Designing a minibinder against ParE

The target is the plasmid stabilization protein ParE from Pseudomonadaceae. Its site is a mostly helical surface beside a short strand, mixing hydrophobic and charged side chains.

Target sequence: MKYRISAEARQDLADILVYSAQHFGSAARKRYQSLLVSSFNLIAAEPYGPVSLPRDELQEGLRSLYLAHAQRGIPSEQRVGQPRHVVFYRIAADDVIEIVRLLHDLMEPKEHLASPQ

Starting binder, 72 residues: MKYNFDMDLTFKEAAEYIAEITGSLTAEEIKNFTDEEVDELFESFLERGASEEEQVLLLIFLALRKEERLKQ

Folding the sequences together gives this model.
Amino acid sequence: MKYRISAEARQDLADILVYSAQHFGSAARKRYQSLLVSSFNLIAAEPYGPVSLPRDELQEGLRSLYLAHAQRGIPSEQRVGQPRHVVFYRIAADDVIEIVRLLHDLMEPKEHLASPQ
Amino acid sequence: MKYNFDMDLTFKEAAEYIAEITGSLTAEEIKNFTDEEVDELFESFLERGASEEEQVLLLIFLALRKEERLKQ
């Protein structure tokens, strides 16, 4: 299945990468880039897989995946140490995965998922 | 042209790849885009059926752009 990155998710992702670069350096940012791509590929391969969680209580059809689950496909020396973000996505009507938001696991999703419609 | 996520791109290099994909914009124009112009660029790529690699390139560009603006 293909994926597309929403406008809100683009900002979430860029902010994560900037934060990594500022606090842990460019090598850490590159590791986070790899983790994010791995997560999108995992979602595209198994959008309803065992590590995907339905989140219909937040929005109809919404699903989530913890970034940590995407580390298994990455060589251990290239991994993010303690990834704390969750990818929120849905399958759109055109059978394309929409990456909706990325939120830190300490955030309350209801406060950050703006579109209950 | 083939991009992948293990490339170590600078802000200038990311803009150059994007310019090459558009065929109509220069890297200098792209580097100087407003936030609105960057959003329009993303939407234009999606409307044209941008590949996952192209979407990741645009994401990396956005992150590098934010890093560049923080140096000011």

All structures and binding effects here are computed predictions, not measurements.

The binder starts with its fourth helix lying along the site, with further contacts from its third helix and a loop near its N-terminus. Each round edits the baseline, meaning the best design so far.

What happens if we change L to V at position 62, in the binder's fourth helix?

Result: a predicted loss. Binder L62 rests against target R10 and A14, whereas valine only grazes A14. The shorter side chain probably lacks the reach to fill this space, and leucine stays.

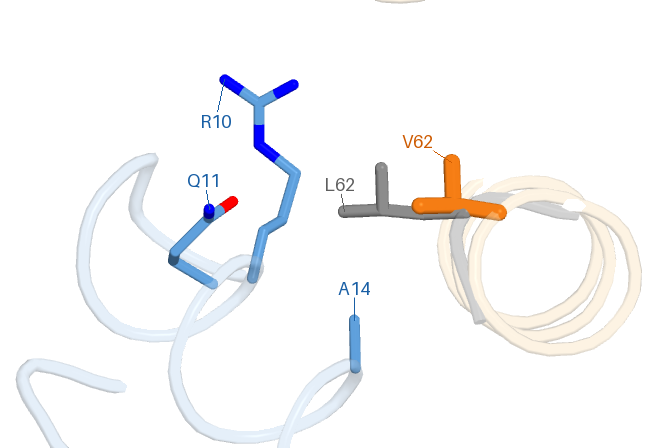
L to V at position 62 beside target R10, Q11 and A14, with the old side chain gray, the new one orange and target residues blue. Throughout, dashed lines are the polar contacts of just the one model drawn; a bond that most other predictions lack is treated as absent in the text.

What about E to R at position 43, in the third helix, with L to F at position 64, in the fourth?

Result: predicted binding is sharply reduced, and the binder has no reliable placement. In the baseline, E43 forms a salt bridge with target R10, and L64 brushes target R29. Arginine may repel R10, or the ring may crowd its surroundings, but this round cannot separate the two.

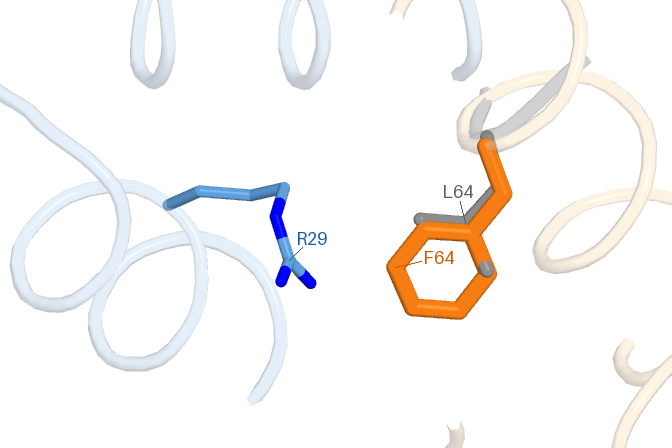
L to F at position 64, with target R29.

Suppose we change I to L at position 60 and A to D at position 63, both in the fourth helix?

Result: the design is far less likely to bind, by the model, and its pose is uncertain. Binder I60 normally meets target Q33, while A63 nestles against target A14 and L17. Burying a charge in that hydrophobic patch is a plausible cost, though neither edit is tested alone.

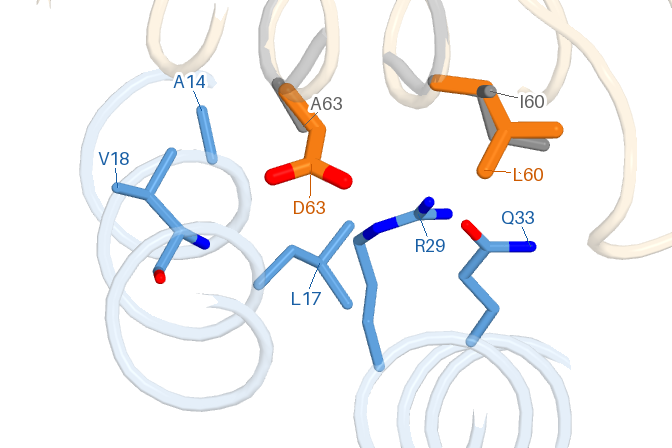
A to D at position 63 and I to L at position 60, overlaid on the earlier pose, with target A14, L17, V18, R29 and Q33.

How does the binder fare with D to A at position 8, in the loop, plus E to M at position 43 and L to I at position 64?

Result: a large predicted loss, with no dependable structure of the complex. The edits remove the acidic side chains facing target K30 and R10, and reshape the one near target R29. Poorer charge pairing with these basic residues may be responsible.

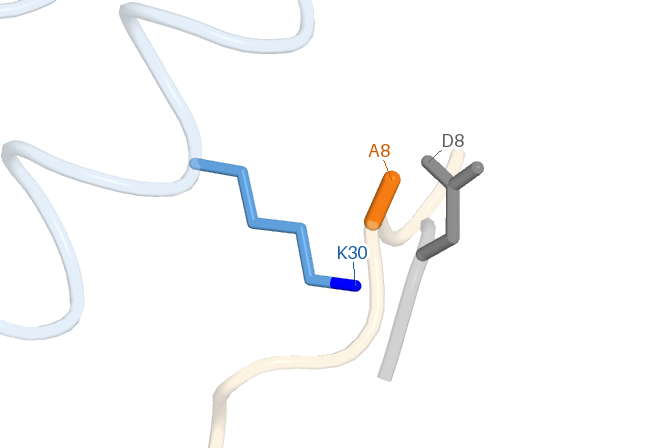
D to A at position 8, with target K30.

What follows from F to R at position 42, L to K at position 59 and E to Q at position 67, across the third and fourth helices?

Result: predicted binding falls steeply, and no clear pose emerges. In the baseline, F42 leans on target R10, L59 on target R10 and L13, and E67 touches target V18 and A21 while pairing with R29. New positive charges near R10 and the loss of that salt bridge could each hurt.

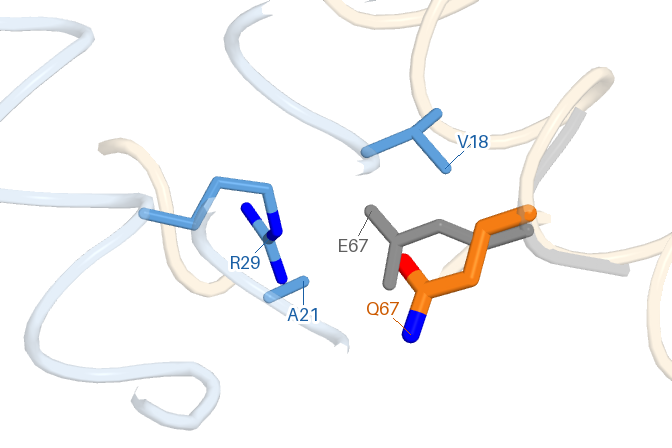
E to Q at position 67, overlaid on the earlier pose, with target V18, A21 and R29.

What does K to L at position 66, in the fourth helix, do?

Result: it brings a large predicted loss and leaves the placement unresolved. Binder K66 lays its carbon chain against target A14 and V18, while its amino group hydrogen bonds to target Q11 and forms a salt bridge with D15. Leucine offers only hydrophobic contact, suggesting that the charged tip matters.

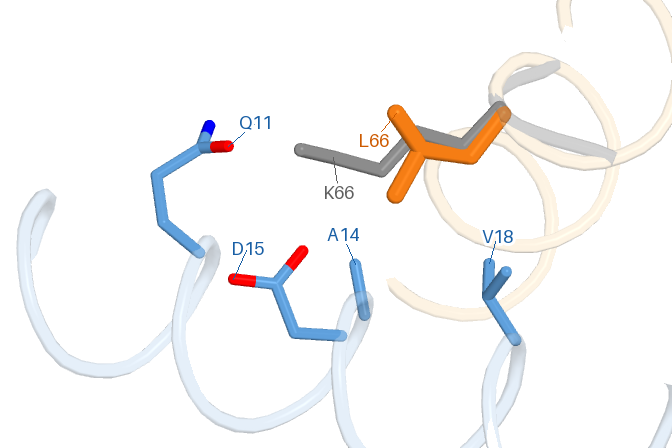
K to L at position 66, overlaid on the earlier pose, with target Q11, A14, D15 and V18.

And if we combine M to A at position 7, in the loop, with Q to F at position 55 and K to Q at position 66, in the fourth helix?

Result: by the model, binding is much less likely, with no trustworthy pose. Binder M7 has no lasting target contact, but Q55 hydrogen bonds to the backbone of target Y3 and I5, which phenylalanine's side chain cannot do. Glutamine at 66 also gives up the charge facing target D15. Either loss might contribute.

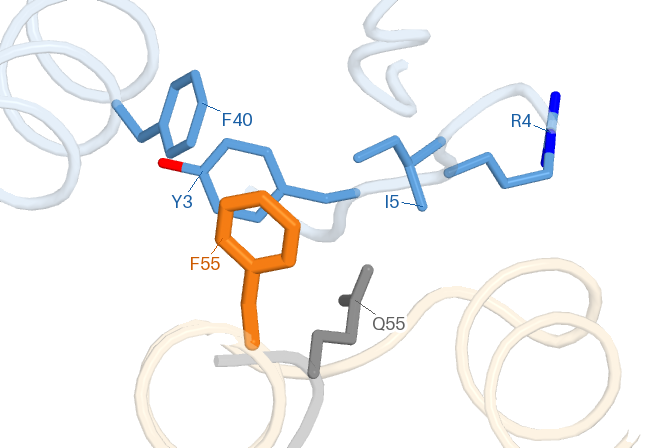
Q to F at position 55, with target Y3, R4, I5 and F40.

What would you expect from Q to L at position 55?

Result: predicted binding is reduced. Leucine trades the hydrogen bonds to the target strand for contact with target V37, while binder E52 loses target Y3 and binder V56 loses V37. Binder D39 gains a salt bridge with target R10 and binder L46 meets target R4, but these apparently do not compensate. The starting design remains the baseline.

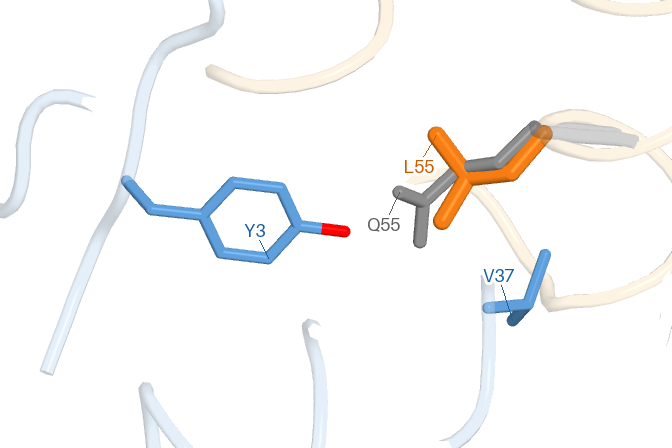
Q to L at position 55, with the old binder overlaid on the new pose beside target Y3 and V37.

How about D to Y at position 39, in the third helix?

Result: predicted binding is improved, and this becomes the baseline. The aspartate only skims target Q11, while tyrosine sits against target A7. Elsewhere, the backbone of binder F5 gains a hydrogen bond to target K30, binder D8 pairs with target R29, and binder L70 leaves target Q22. The benefit may come from the ring, the loop contacts or both.

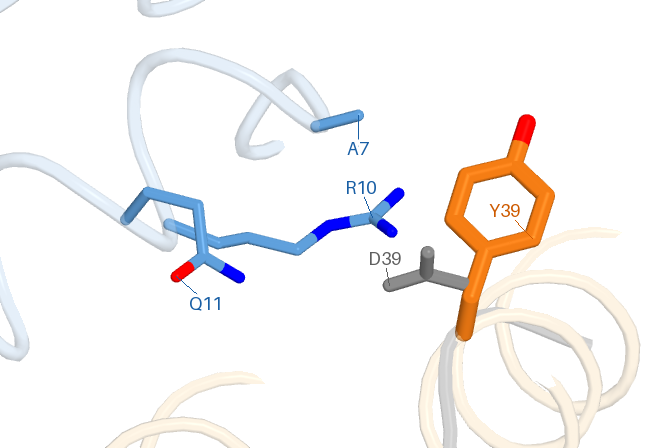
D to Y at position 39, with target A7, R10 and Q11.

What comes of Y to S at position 3, in the loop, L to D at position 46, in the third helix, and L to S at position 64?

Result: a large predicted loss, without a settled pose. In the baseline, binder Y3 hydrogen bonds to target Q33. Binder L46 lightly touches target R4, I5 and R10, as L64 does target R29. Replacing these bulky residues with small polar ones could weaken the interface or the binder's own fold.

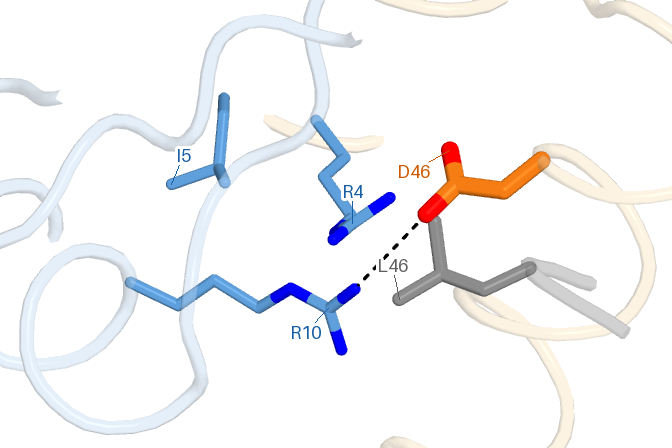
L to D at position 46, with target R4, I5 and R10.

Where does L to Q at position 59 take us?

Result: predicted binding is greatly reduced, and the model cannot place the binder with confidence. Binder L59 fits against target R10, L13 and A14. Glutamine is similar in size, so its polarity probably suits this largely hydrophobic spot poorly.

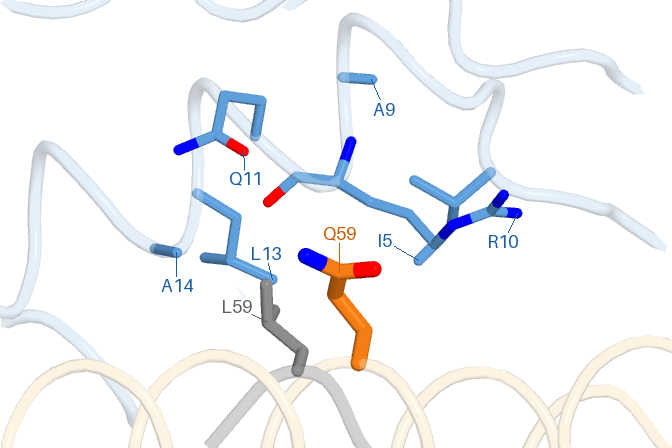
L to Q at position 59, with target I5, A9, R10, Q11, L13 and A14.

What is the effect of K to S at position 66?

Result: the design is far less likely to bind, by the model, and lacks a reliable pose. Serine has neither lysine's charge for target D15 nor its length for target A14 and V18. Taken with the leucine variant, this suggests a need for a long, positive side chain.

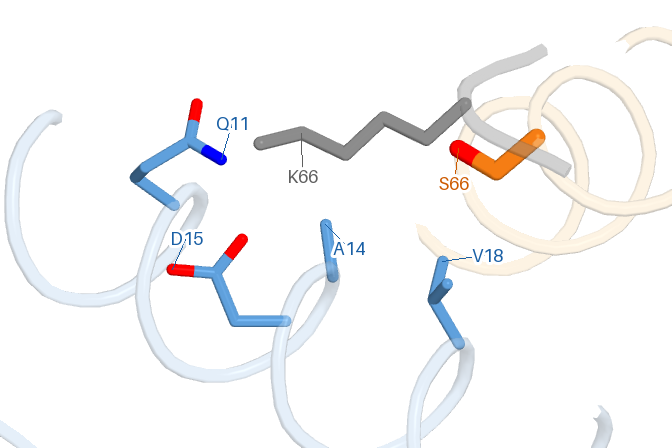
K to S at position 66, with target Q11, A14, D15 and V18.

What if we change E to Y at position 52, early in the fourth helix?

Result: a large predicted loss, with the complex left uncertain. Binder E52 lies against target Y3 and hydrogen bonds to its backbone. A bulky ring presumably cannot reproduce that hold on the strand.

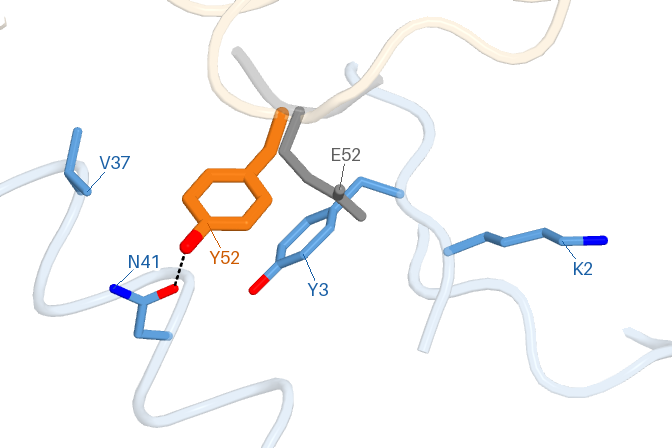
E to Y at position 52, with target K2, Y3, V37 and N41.

What happens with Y to D at position 39, E to Y at position 52 and I to A at position 60 together?

Result: a large predicted gain, and all three edits enter the baseline. The pose shifts. Binder Y52 now rests on target V37 and hydrogen bonds to the backbone of target S34. Position 39 exchanges contact with target A7 for a salt bridge with R10, and A60 only grazes target Q33, which isoleucine pressed against.

The loop also changes partners. Binder F5 loses its hydrogen bond to target K30 and its contact with V37, while the backbone of binder D6 bonds to K30. Binder D8 moves its salt bridge from target R29 to K30 and hydrogen bonds to target S26. Since tyrosine at 52 fares badly alone, its effect depends on context. Perhaps the small alanine permits a pose that suits it, but no variant isolates that edit.

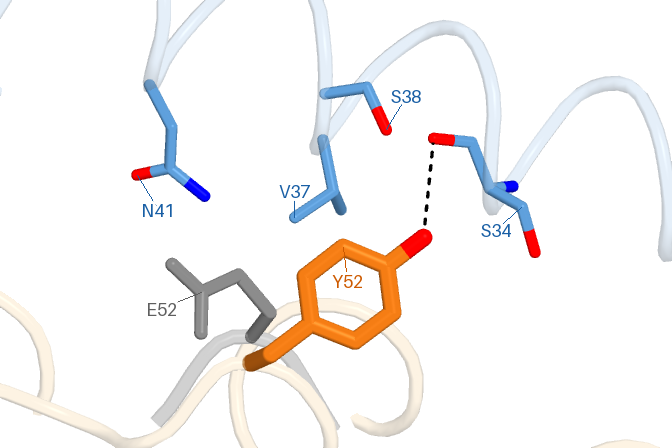
E to Y at position 52, with the old binder overlaid on the new pose beside target S34, V37, S38 and N41.

How does the design respond to K to E at position 12, in the first helix?

Result: predicted binding is essentially unchanged. Neither side chain makes a consistent contact with the target, which may be why reversing the charge matters little. The baseline keeps lysine.

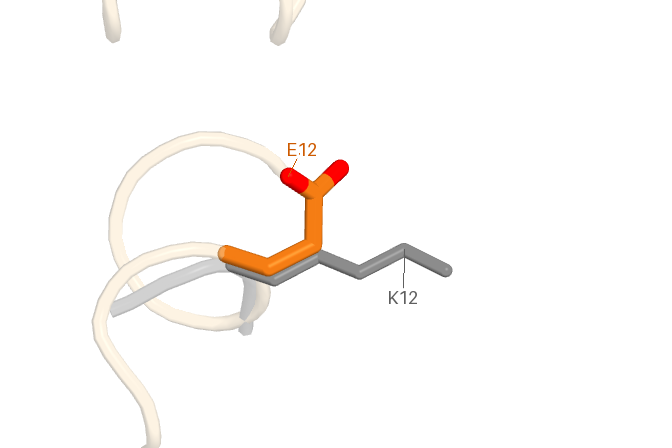
K to E at position 12, with no target residue near enough to draw.

What about F to P at position 5, in the loop, together with K to E at position 12?

Result: a predicted gain, and both edits are kept. Binder F5 only brushes target K30, proline brushes K30 and S34, and E12 still has no steady partner on the target. Binder Y52 now hydrogen bonds to the side chain of target S34 instead of its backbone, and binder L59 trades target V37 for L17. Because the edit at 12 is neutral alone, proline is the likelier cause, perhaps by stiffening the loop. Its own light contacts do not explain the gain.

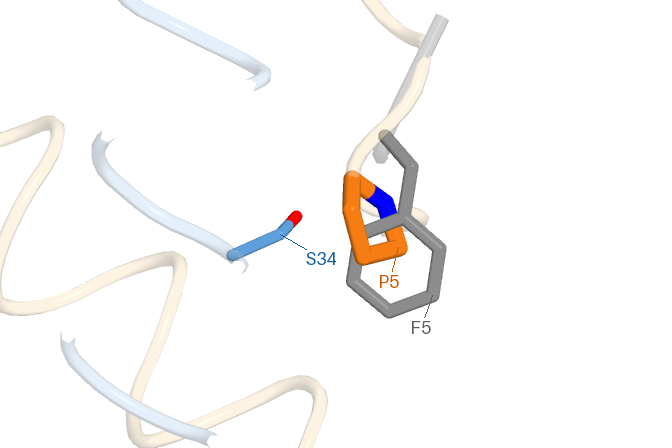
F to P at position 5, with target S34.

This design is the best overall and, by the model, far more likely to bind than the start, with a confidently predicted interface. It carries F to P at position 5, K to E at position 12, E to Y at position 52 and I to A at position 60, while position 39 is back to aspartate.

Final sequence: MKYNPDMDLTFEEAAEYIAEITGSLTAEEIKNFTDEEVDELFESFLERGASYEEQVLLLAFLALRKEERLKQ

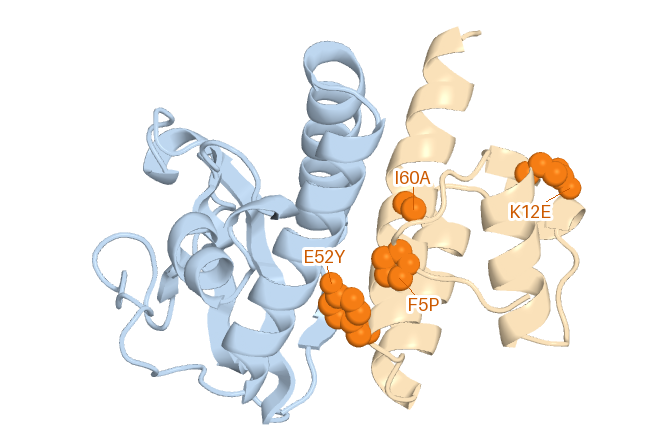
The whole final complex, with the target pale blue, the binder pale orange and side chains that differ from the start as orange spheres.

So what does ParE want from a binder? The predictions favor a helix with a hydrophobic face: leucine at 59 against target L17, Q33 and L36, leucine at 62 reaching target R10, and alanine at 63 against target L17. Beside it, binder F42 and L46 cover the target strand around I5.

They also favor polar anchors around that face. Lysine at 66 pairs with target D15, glutamine at 55 hydrogen bonds to target Y3 and N41, and in the final pose aspartates at 8 and 39 meet target K30 and R10. Tyrosine at 52, facing target S34 and V37, is favored only in the designs that also carry A60 and D39.

The predictions argue against a polar side chain at 59, a shorter one at 62, a hydrophobic one at 55 and an uncharged one at 66. Less certainly, since these edits come in combinations, they also disfavor a charge at 63 and added positive charge near target R10.